# Changes to a minibinder against NADH-quinone oxidoreductase subunit C

The starting design is a helical minibinder of 94 residues, modelled against NADH-quinone oxidoreductase subunit C from a Desulfobacterales bacterium.

Target sequence: MTFIEETLEGLDISIEYPDCDLTGIVAQAEVSAEQIRPLCRTLFYAGLFLESVSAVDRIADGIMEAVYLFNHYEQNARLKIMMKTGRDTPQFPTIGDIYPGAVWHEREAGEFFGIDFEGSKDKRNLLLPVETTFHPLRKDFKRPEQAGKYSNV

Starting design: GRSPEERYKRFIQKLLNAIVDKLEIFVENIDGEDKEELEEIVREMWRAARDADIEEVAEKIIEFMEFLDEEQARFVIREIEHQMEMFEYYLERR

This is the structural model for those sequences.
């Protein structure tokens, strides 16, 4: 068994092991809100570090998606974890108490996409604190014009 | 075991993969006429990242940035800087 297979063994999660590709991702899974925190505890104690937390606004499907990337310094263990929620009031559990580095990413996603990370101790806007009340990376926030980008056509 | 040169290359590959993935995810949030071109640039970045080719990835980032408005560029630059800071932090703890 590979390091990543051994690390994920026994978790009640449906794991895909993608074909060889350029990303280096050796395992991926979609998880529920109830599964993410136990998963993160397992990954933390196995020595994986958090690369990033990102968001994708899938407006055509009414979905907000969170993408978590984990890696390991020595092992071949790049892992992609995805969660989905309704995009109207998108909410995900924080992992910032397990991975302190997640707090910065979660605040950023909250600021740009309007995601509420439940249980986070620090939900302030962090990069644009002045008077920012809009979420500039949501596809429909800025315009009725349907430009499709976060900038002028 | 592994030579210091090979360990350094793997570390660089991991850093570049993290950066390129952030840009790929950013492109998933873009709708419009430039999306296909940005996707091709990202594909080229992945090829360069596989070879730990920092210079080639940097050149492709410059090409990528040419498609972005000011707000998008600020977001992307910040994401790259954060990834570099995070990997520097982890390198120092080794």
């Amino acid at each position: 068994m590979t390091f990543i297979e051994e690390t994920l063994e026994g978790l009640d999660i449906s794991i895909e092991y993608p074909d060889c590709d350029l990303t280096g991702i050796v395992a991926q899974a979609e998880v529920s809100a109830e599964q993410i925190r136990p998963l993160c505890r397992t990954l933390f104690y196995a020595g994986l570090f958090l690369e990033s937390v990102s968001a994708v606004d899938r407006i055509a499907d009414g979905i907000m998606e969170a993408v978590y990337l984990f890696n390991h310094y020595e092992q071949n263990a790049r892992l992609k974890i995805m969660m989905k929620t309704g995009r109207d009031t998108p909410q995900f559990p924080t992992i910032g108490d397990i991975y302190p580095g997640a707090v910065w990413h979660e605040r950023e996603a909250g600021e740009f996409f309007g995601i509420d990370f439940e249980g986070s101790k620090d939900k302030r806007n962090l990069l644009l604190p002045v008077e920012t009340t809009f979420h500039p990376l949501r596809k429909d926030f800025k315009r009725p014009e349907q430009a499709g980008k976060y900038s002028n056509v | 075991g592994r030579s210091p040169e090979e360990r350094y290359k793997r570390f660089i590959q991991k850093l570049l993969n993290a950066i390129v993935d952030k840009l790929e995810i950013f492109v998933e949030n873009i709708d419009g006429e430039d999306k296909e071109e940005l996707e091709e640039i990202v594909r080229e970045m992945w090829r360069a990242a596989r070879d730990a080719d920092i210079e080639e990835v940097a050149e492709k980032i410059i090409e990528f940035m040419e498609f972005l408005d000011e707000e998008q560029a600020r977001f992307v630059i910040r994401e790259i800087e954060h990834q570099m800071e995070m990997f520097e932090y982890y390198l120092e703890r080794r």

The binder's first helix lies across the target's strands, reaching from the loop around Y73 to V56 and R58. Its fourth helix runs from the target's W104 and L127 to F49 and Y73, while its second helix meets the target loop at L22 and T23. All structures and binding outcomes here are computational predictions, not measurements.

Every change is made in the binder, and each mutant is compared with the baseline, the best design up to that point.

## R2W+N29L+E79A

Binder N29 hydrogen-bonds to the backbone of target A55 and D57 and rests against V56 and F113. R2 grazes target E74, and E79 lies near the like charge of target E108. The mutant is far less likely to bind, by the model. No reliable pose emerges, so new contacts cannot be described. Leucine cannot replace the asparagine's side-chain hydrogen bonds, a plausible but unisolated cause.

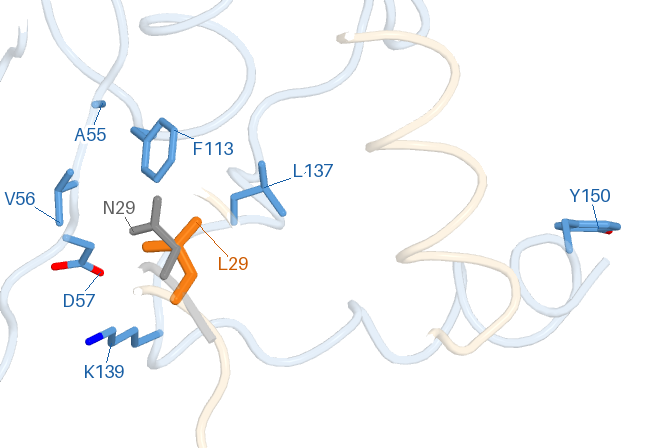
N29L near target A55, V56, D57 and F113, with the old side chain gray, the new one orange and target residues blue. Throughout, dashed lines are the polar contacts of just the one model drawn; only those that persist from model to model count as bonds in the text.

## D34N+W46R+H82N

Binder W46 lies against target L22 and T23, H82 touches target W104 and hydrogen-bonds to H105, and D34 has no stable partner. These changes are predicted to destabilize the complex greatly. R46 keeps the loop contacts but brings positive charge near target R78. N82 trades its partners for a hydrogen bond to target E108, and N34 reaches target V153. Charge repulsion and reduced cover of W104 may both contribute.

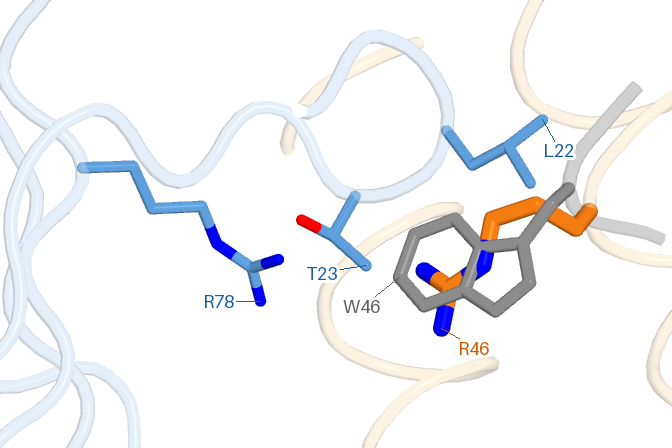
W46R with target L22, T23 and R78.

## W46Y+R78F

Binder W46 covers target L22 and T23, and binder R78 lies along target W104 and L127. The mutant ranks far worse. Y46 keeps the same partners, while F78 meets target E108, L126 and L127 but not W104. Elsewhere, binder F11 leaves target Y73 and R50 leaves target L22. These losses may matter, but neither change can be blamed alone.

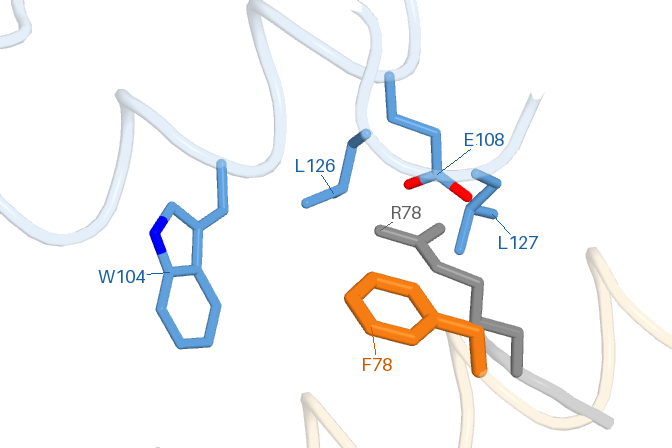
R78F with target W104, E108, L126 and L127.

## R43I+D69M+R94E

Binder R94 rests on target Y73, whereas R43 and D69 make no lasting contact. The result is a much poorer predicted binder. I43 stays uninvolved, M69 brushes target R143, and E94 only skims Y73. Binder R7 also loses its salt bridge to target E74, and K14 its hydrogen bond to the target Q75 backbone. Added negative charge near E74 may unsettle this end of the interface.

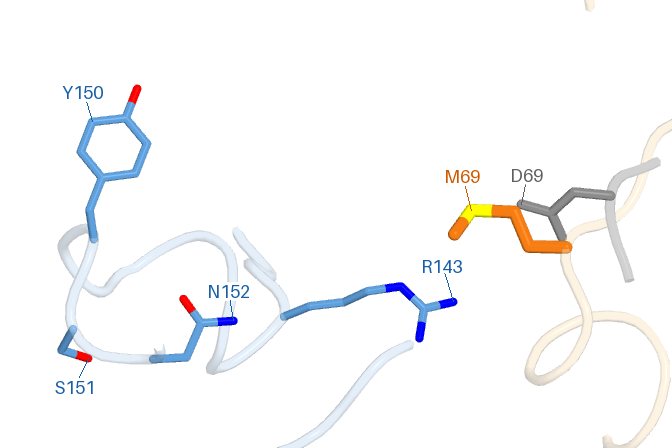
D69M with target R143, Y150, S151 and N152.

## D31F+D34K

Binder D31 forms a salt bridge with target K139, and D34 is unengaged. The mutant ranks about level with the baseline, which is retained. F31 hardly reaches K139, and K34 finds no partner. The bridge seems dispensable, as exposed ion pairs often are, although a new hydrogen bond from binder Y90 to the target L50 backbone may compensate.

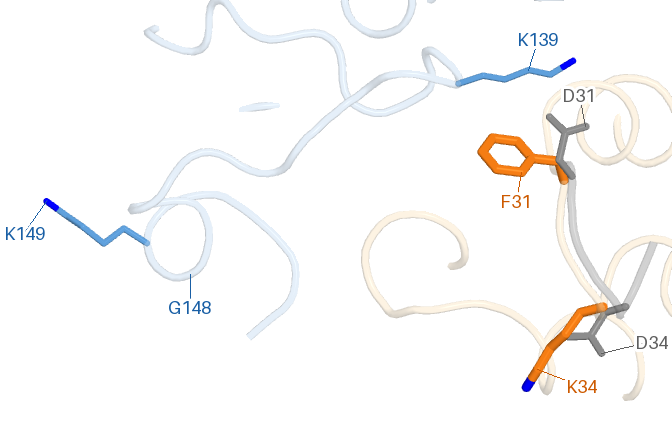
D31F+D34K with target K139, G148 and K149.

## A18G+D34E

Binder A18 sits against target E51, while D34 has no regular partner. By the model, this mutant is less likely to bind. G18 makes only glancing contact with target E51 and R78, and E34 remains free. Glycine removes a methyl group from the interface and tends to weaken helices, making it the likelier cause.

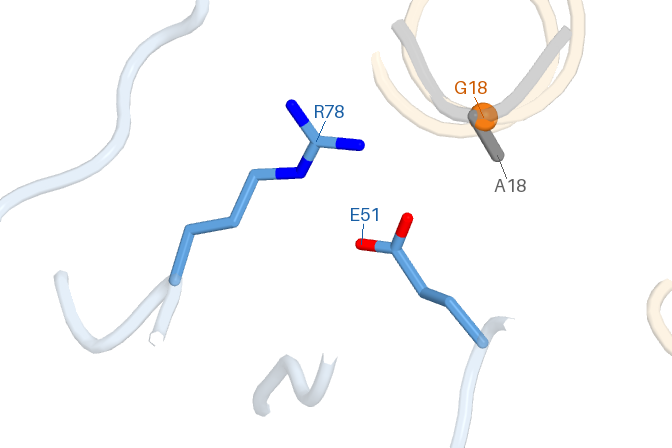
A18G with target E51 and R78.

## K22R+R74K

Binder K22 hydrogen-bonds to target S54, and R74 has no consistent contact. Predicted binding is essentially unchanged, and the baseline stays. R22 keeps the S54 bond, touches target S52, bonds to the V53 backbone and pairs with E108, while K74 remains unengaged. Either long, positive side chain appears to suit position 22, and the extra contacts bring no evident gain.

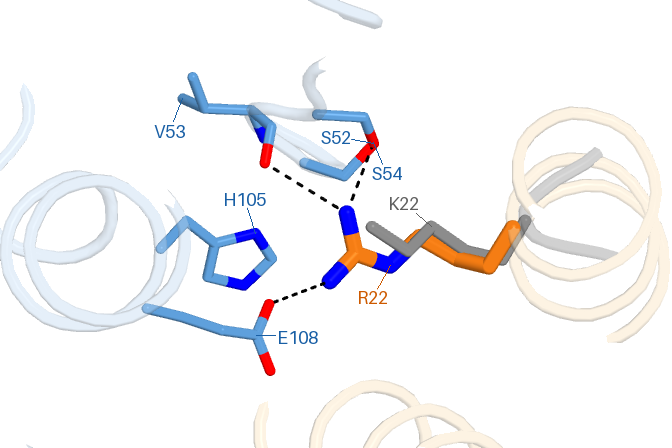
K22R with target S52, V53, S54 and E108.

## F11R+K22E+M86A

Binder F11 lies against target Y73, K22 bonds to target S54, and M86 contacts target E51. The mutant ranks much worse. R11 and A86 lose hold of the target, and E22 merely touches target S52. Binder K14 also loses its bonds to the backbone of target Y73 and Q75. Lost nonpolar contact and an acid placed near target E108 probably act together.

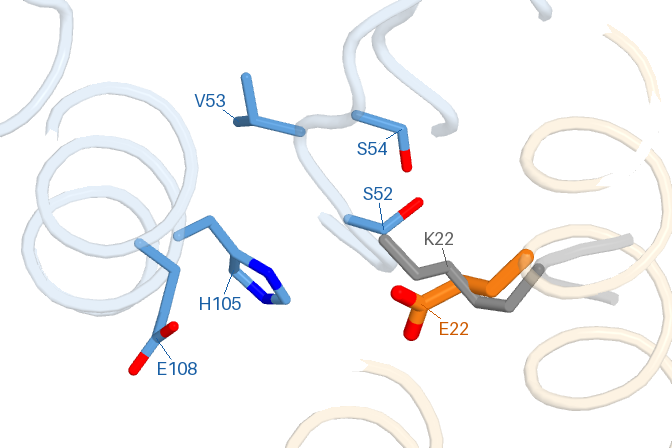
K22E with target S52, S54 and E108.

## E79Y+L91V+R94Q

Binder E79 sits close to the negative target E108. L91 grazes target Y73, and R94 rests on it. These changes are predicted to stabilize the complex, and the mutant becomes the baseline. Y79 lies against target S52, while V91 and Q94 make no lasting contact. Binder K22 now pairs with E108, though H82 loses its bond to target H105. Replacing a repelled acid with a neutral ring is the likeliest benefit, but it is not tested alone.

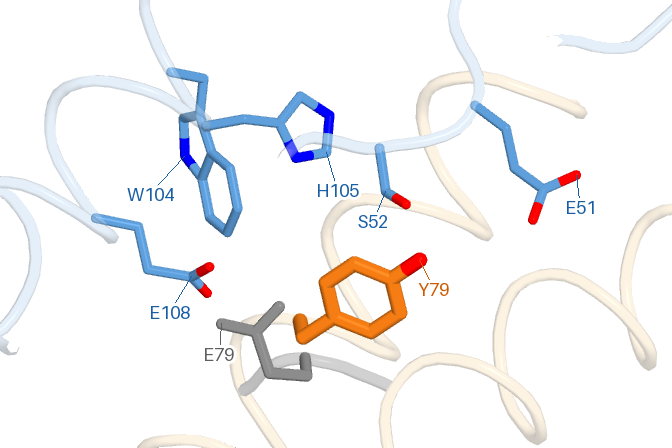
E79Y with target S52, W104, H105 and E108.

## R47H+R50S

Binder R50 leans on target L22, which R47 only brushes. This mutant is a poorer predicted binder. H47 now contacts L22, but S50 scarcely reaches it, and binder F87 leaves target F49. Serine is probably too short to cover a leucine as arginine's aliphatic stem does.

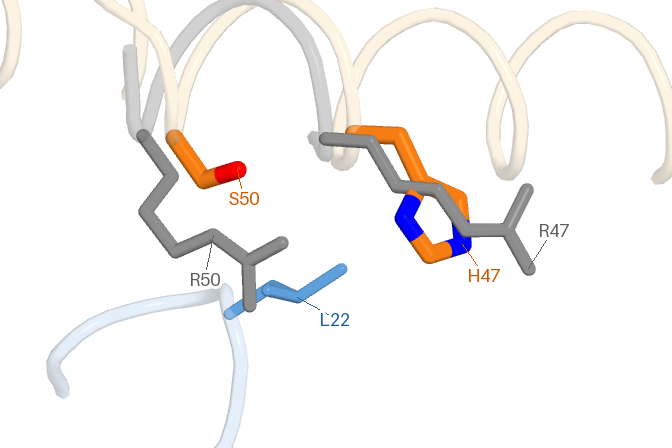
R47H+R50S with target L22.

## R78F+H82R

In the baseline, binder R78 touches target L127 and H82 touches target W104. The mutant is more likely to bind, by the model, and both changes are carried forward. F78 meets target W104, L126 and L127, and R82 stays against W104. Binder F75 shifts from target F112 and L137 toward W104 and L127, and E71 reaches target L128. An aromatic cluster plausibly suits this nonpolar patch. R78F also appears in the much poorer W46Y+R78F mutant, so any benefit may depend on neighbours such as Y79 and R82.

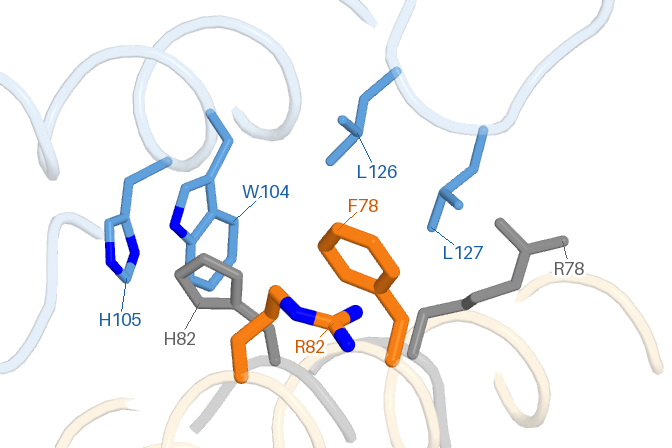
R78F+H82R with target W104, H105, L126 and L127.

## N17Y+W46Y+Q94R

Binder N17 has a backbone hydrogen bond with target R78, W46 covers target L22 and T23, and Q94 is free. The mutant ranks worse. Y17 spreads over target T23, G24 and R78 without that bond, Y46 keeps its partners, and R94 returns to target Y73. Binder R50 leaves target L22, so a looser hold on this loop may outweigh the added contacts.

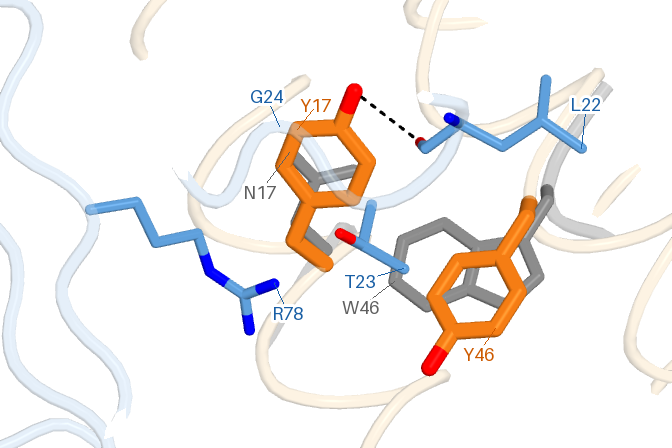
N17Y+W46Y with target L22, T23, G24 and R78.

## F11M+D21N+F75R

Binder F11 touches target Y73, and F75 lies on target W104, E108 and L127. Binder D21 contacts target L69 and forms a salt bridge with target R78, despite the nearby E51. A large destabilization of the complex is predicted. M11 disengages and N21 keeps only L69. R75 pairs with E108 and moves to target F112 and L137. The new ion pair seemingly cannot repay the lost bridge and aromatic contacts.

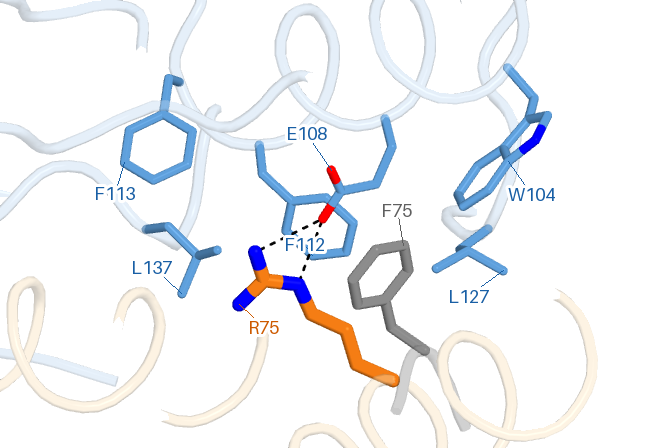
F75R with target W104, E108, F112, L127 and L137.

## D21W+Q83H

Binder D21 pairs with target R78, and Q83 hydrogen-bonds to the target E51 backbone. By the model, binding becomes far less likely. W21 contacts target I25, V67, L69 and K80, and H83 turns to target W104. Both original polar links vanish, and binder F11 and K14 lose contacts around target Y73. The bulky tryptophan may displace the first helix.

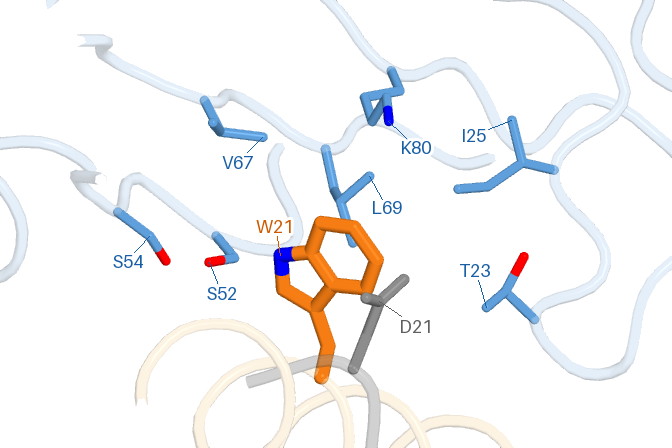
D21W with target I25, V67, L69 and K80.

## W46Y+Q94R

Binder W46 sits on target L22 and T23, and Q94 has no steady partner. The mutant is a far poorer predicted binder. Y46 retains the loop and R94 touches target Y73, while binder K14 stops leaning on Y73 and Y90 loses its bond to target E74. R94 may disturb this corner, though the contacts hardly explain so large a drop. The same pair fares less badly with N17Y, suggesting that Y17 softens the loss.

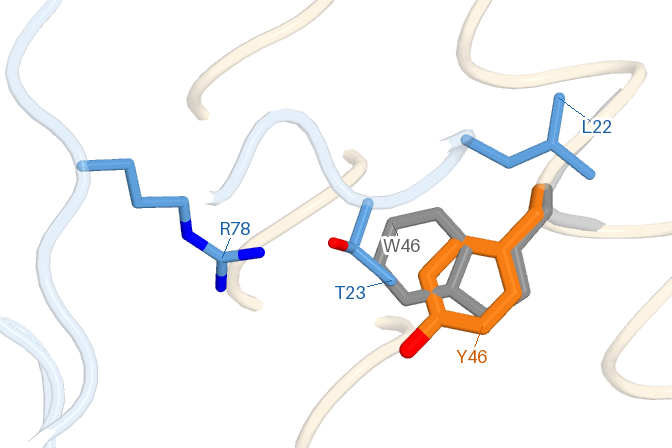
W46Y with target L22, T23 and R78.

## D21S+Q83F

Binder D21 contacts target L69 and R78, and Q83 bonds to the target E51 backbone. This mutant ranks far below the baseline. S21 offers only a hydrogen bond to R78, and F83 skims target E51 and S52. Binder F75 also leaves target W104. Asparagine, tryptophan and serine at position 21 all accompany large losses, which suggests the charge matters, although each comes with other changes.

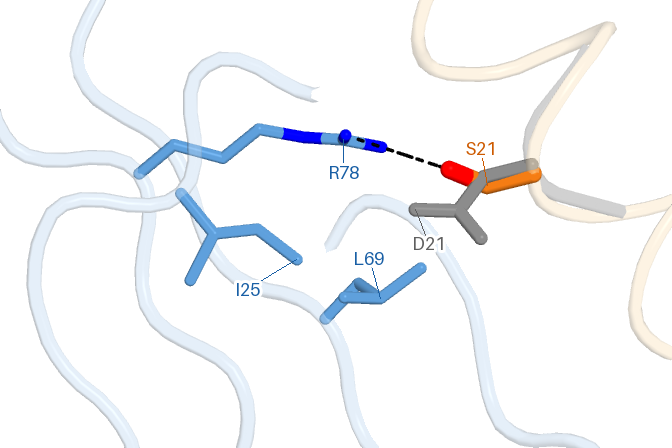
D21S with target I25, L69 and R78.

## F26V+W46Y+R74K

Binder W46 touches target L22 and T23, while F26 and R74 lack stable partners. The predicted complex is about as stable as the baseline, which stands. Y46 keeps the loop contacts, V26 stays uninvolved, and K74 brushes target L127. Tyrosine is thus tolerated at position 46 in this setting, so W46Y alone may not explain the earlier losses.

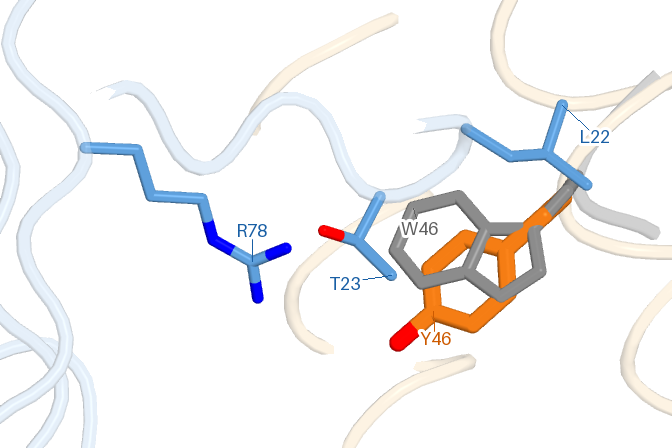
W46Y beside target L22, T23 and R78.

## The best design

The best design carries E79Y+L91V+R94Q and R78F+H82R. It ranks far better than the start, and its interface is predicted with confidence.

Final sequence: GRSPEERYKRFIQKLLNAIVDKLEIFVENIDGEDKEELEEIVREMWRAARDADIEEVAEKIIEFMEFLDEEQARFVIFYIERQMEMFEYYVERQ

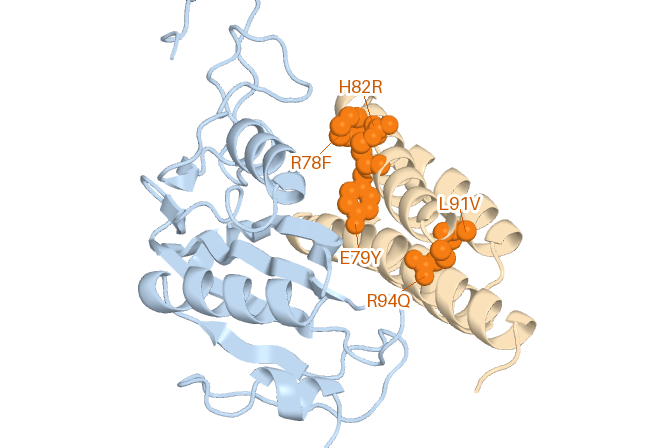
The final complex, with the target pale blue, the binder pale orange and side chains that differ from the start as orange spheres.

## What the target wants

The predictions favor covering the target patch at W104, L126 and L127 with aromatic binder residues F75 and F78, flanked by R82. Beside them, they favor neutral Y79, which lies on target S52, W104 and H105, over an acid near target E108. Binder F11, M86, F87 and Y90 cover target F49 and Y73, while an aromatic at position 46 and a long side chain at 50 appear to suit target L22.

Polar contacts seem worth keeping too: binder D21 with target R78, lysine or arginine at 22 near target S54 and E108, and binder K14, N29 and Q83 bonded to target backbone. The salt bridge from binder D31 appears optional.

The predictions disfavor glycine at binder position 18, acid at 22, arginine at 11, 46 or 75, and replacing D21 or Q83. They also disfavor restoring R94 alongside W46Y. Because every mutant combines changes, these preferences for single positions remain inferences.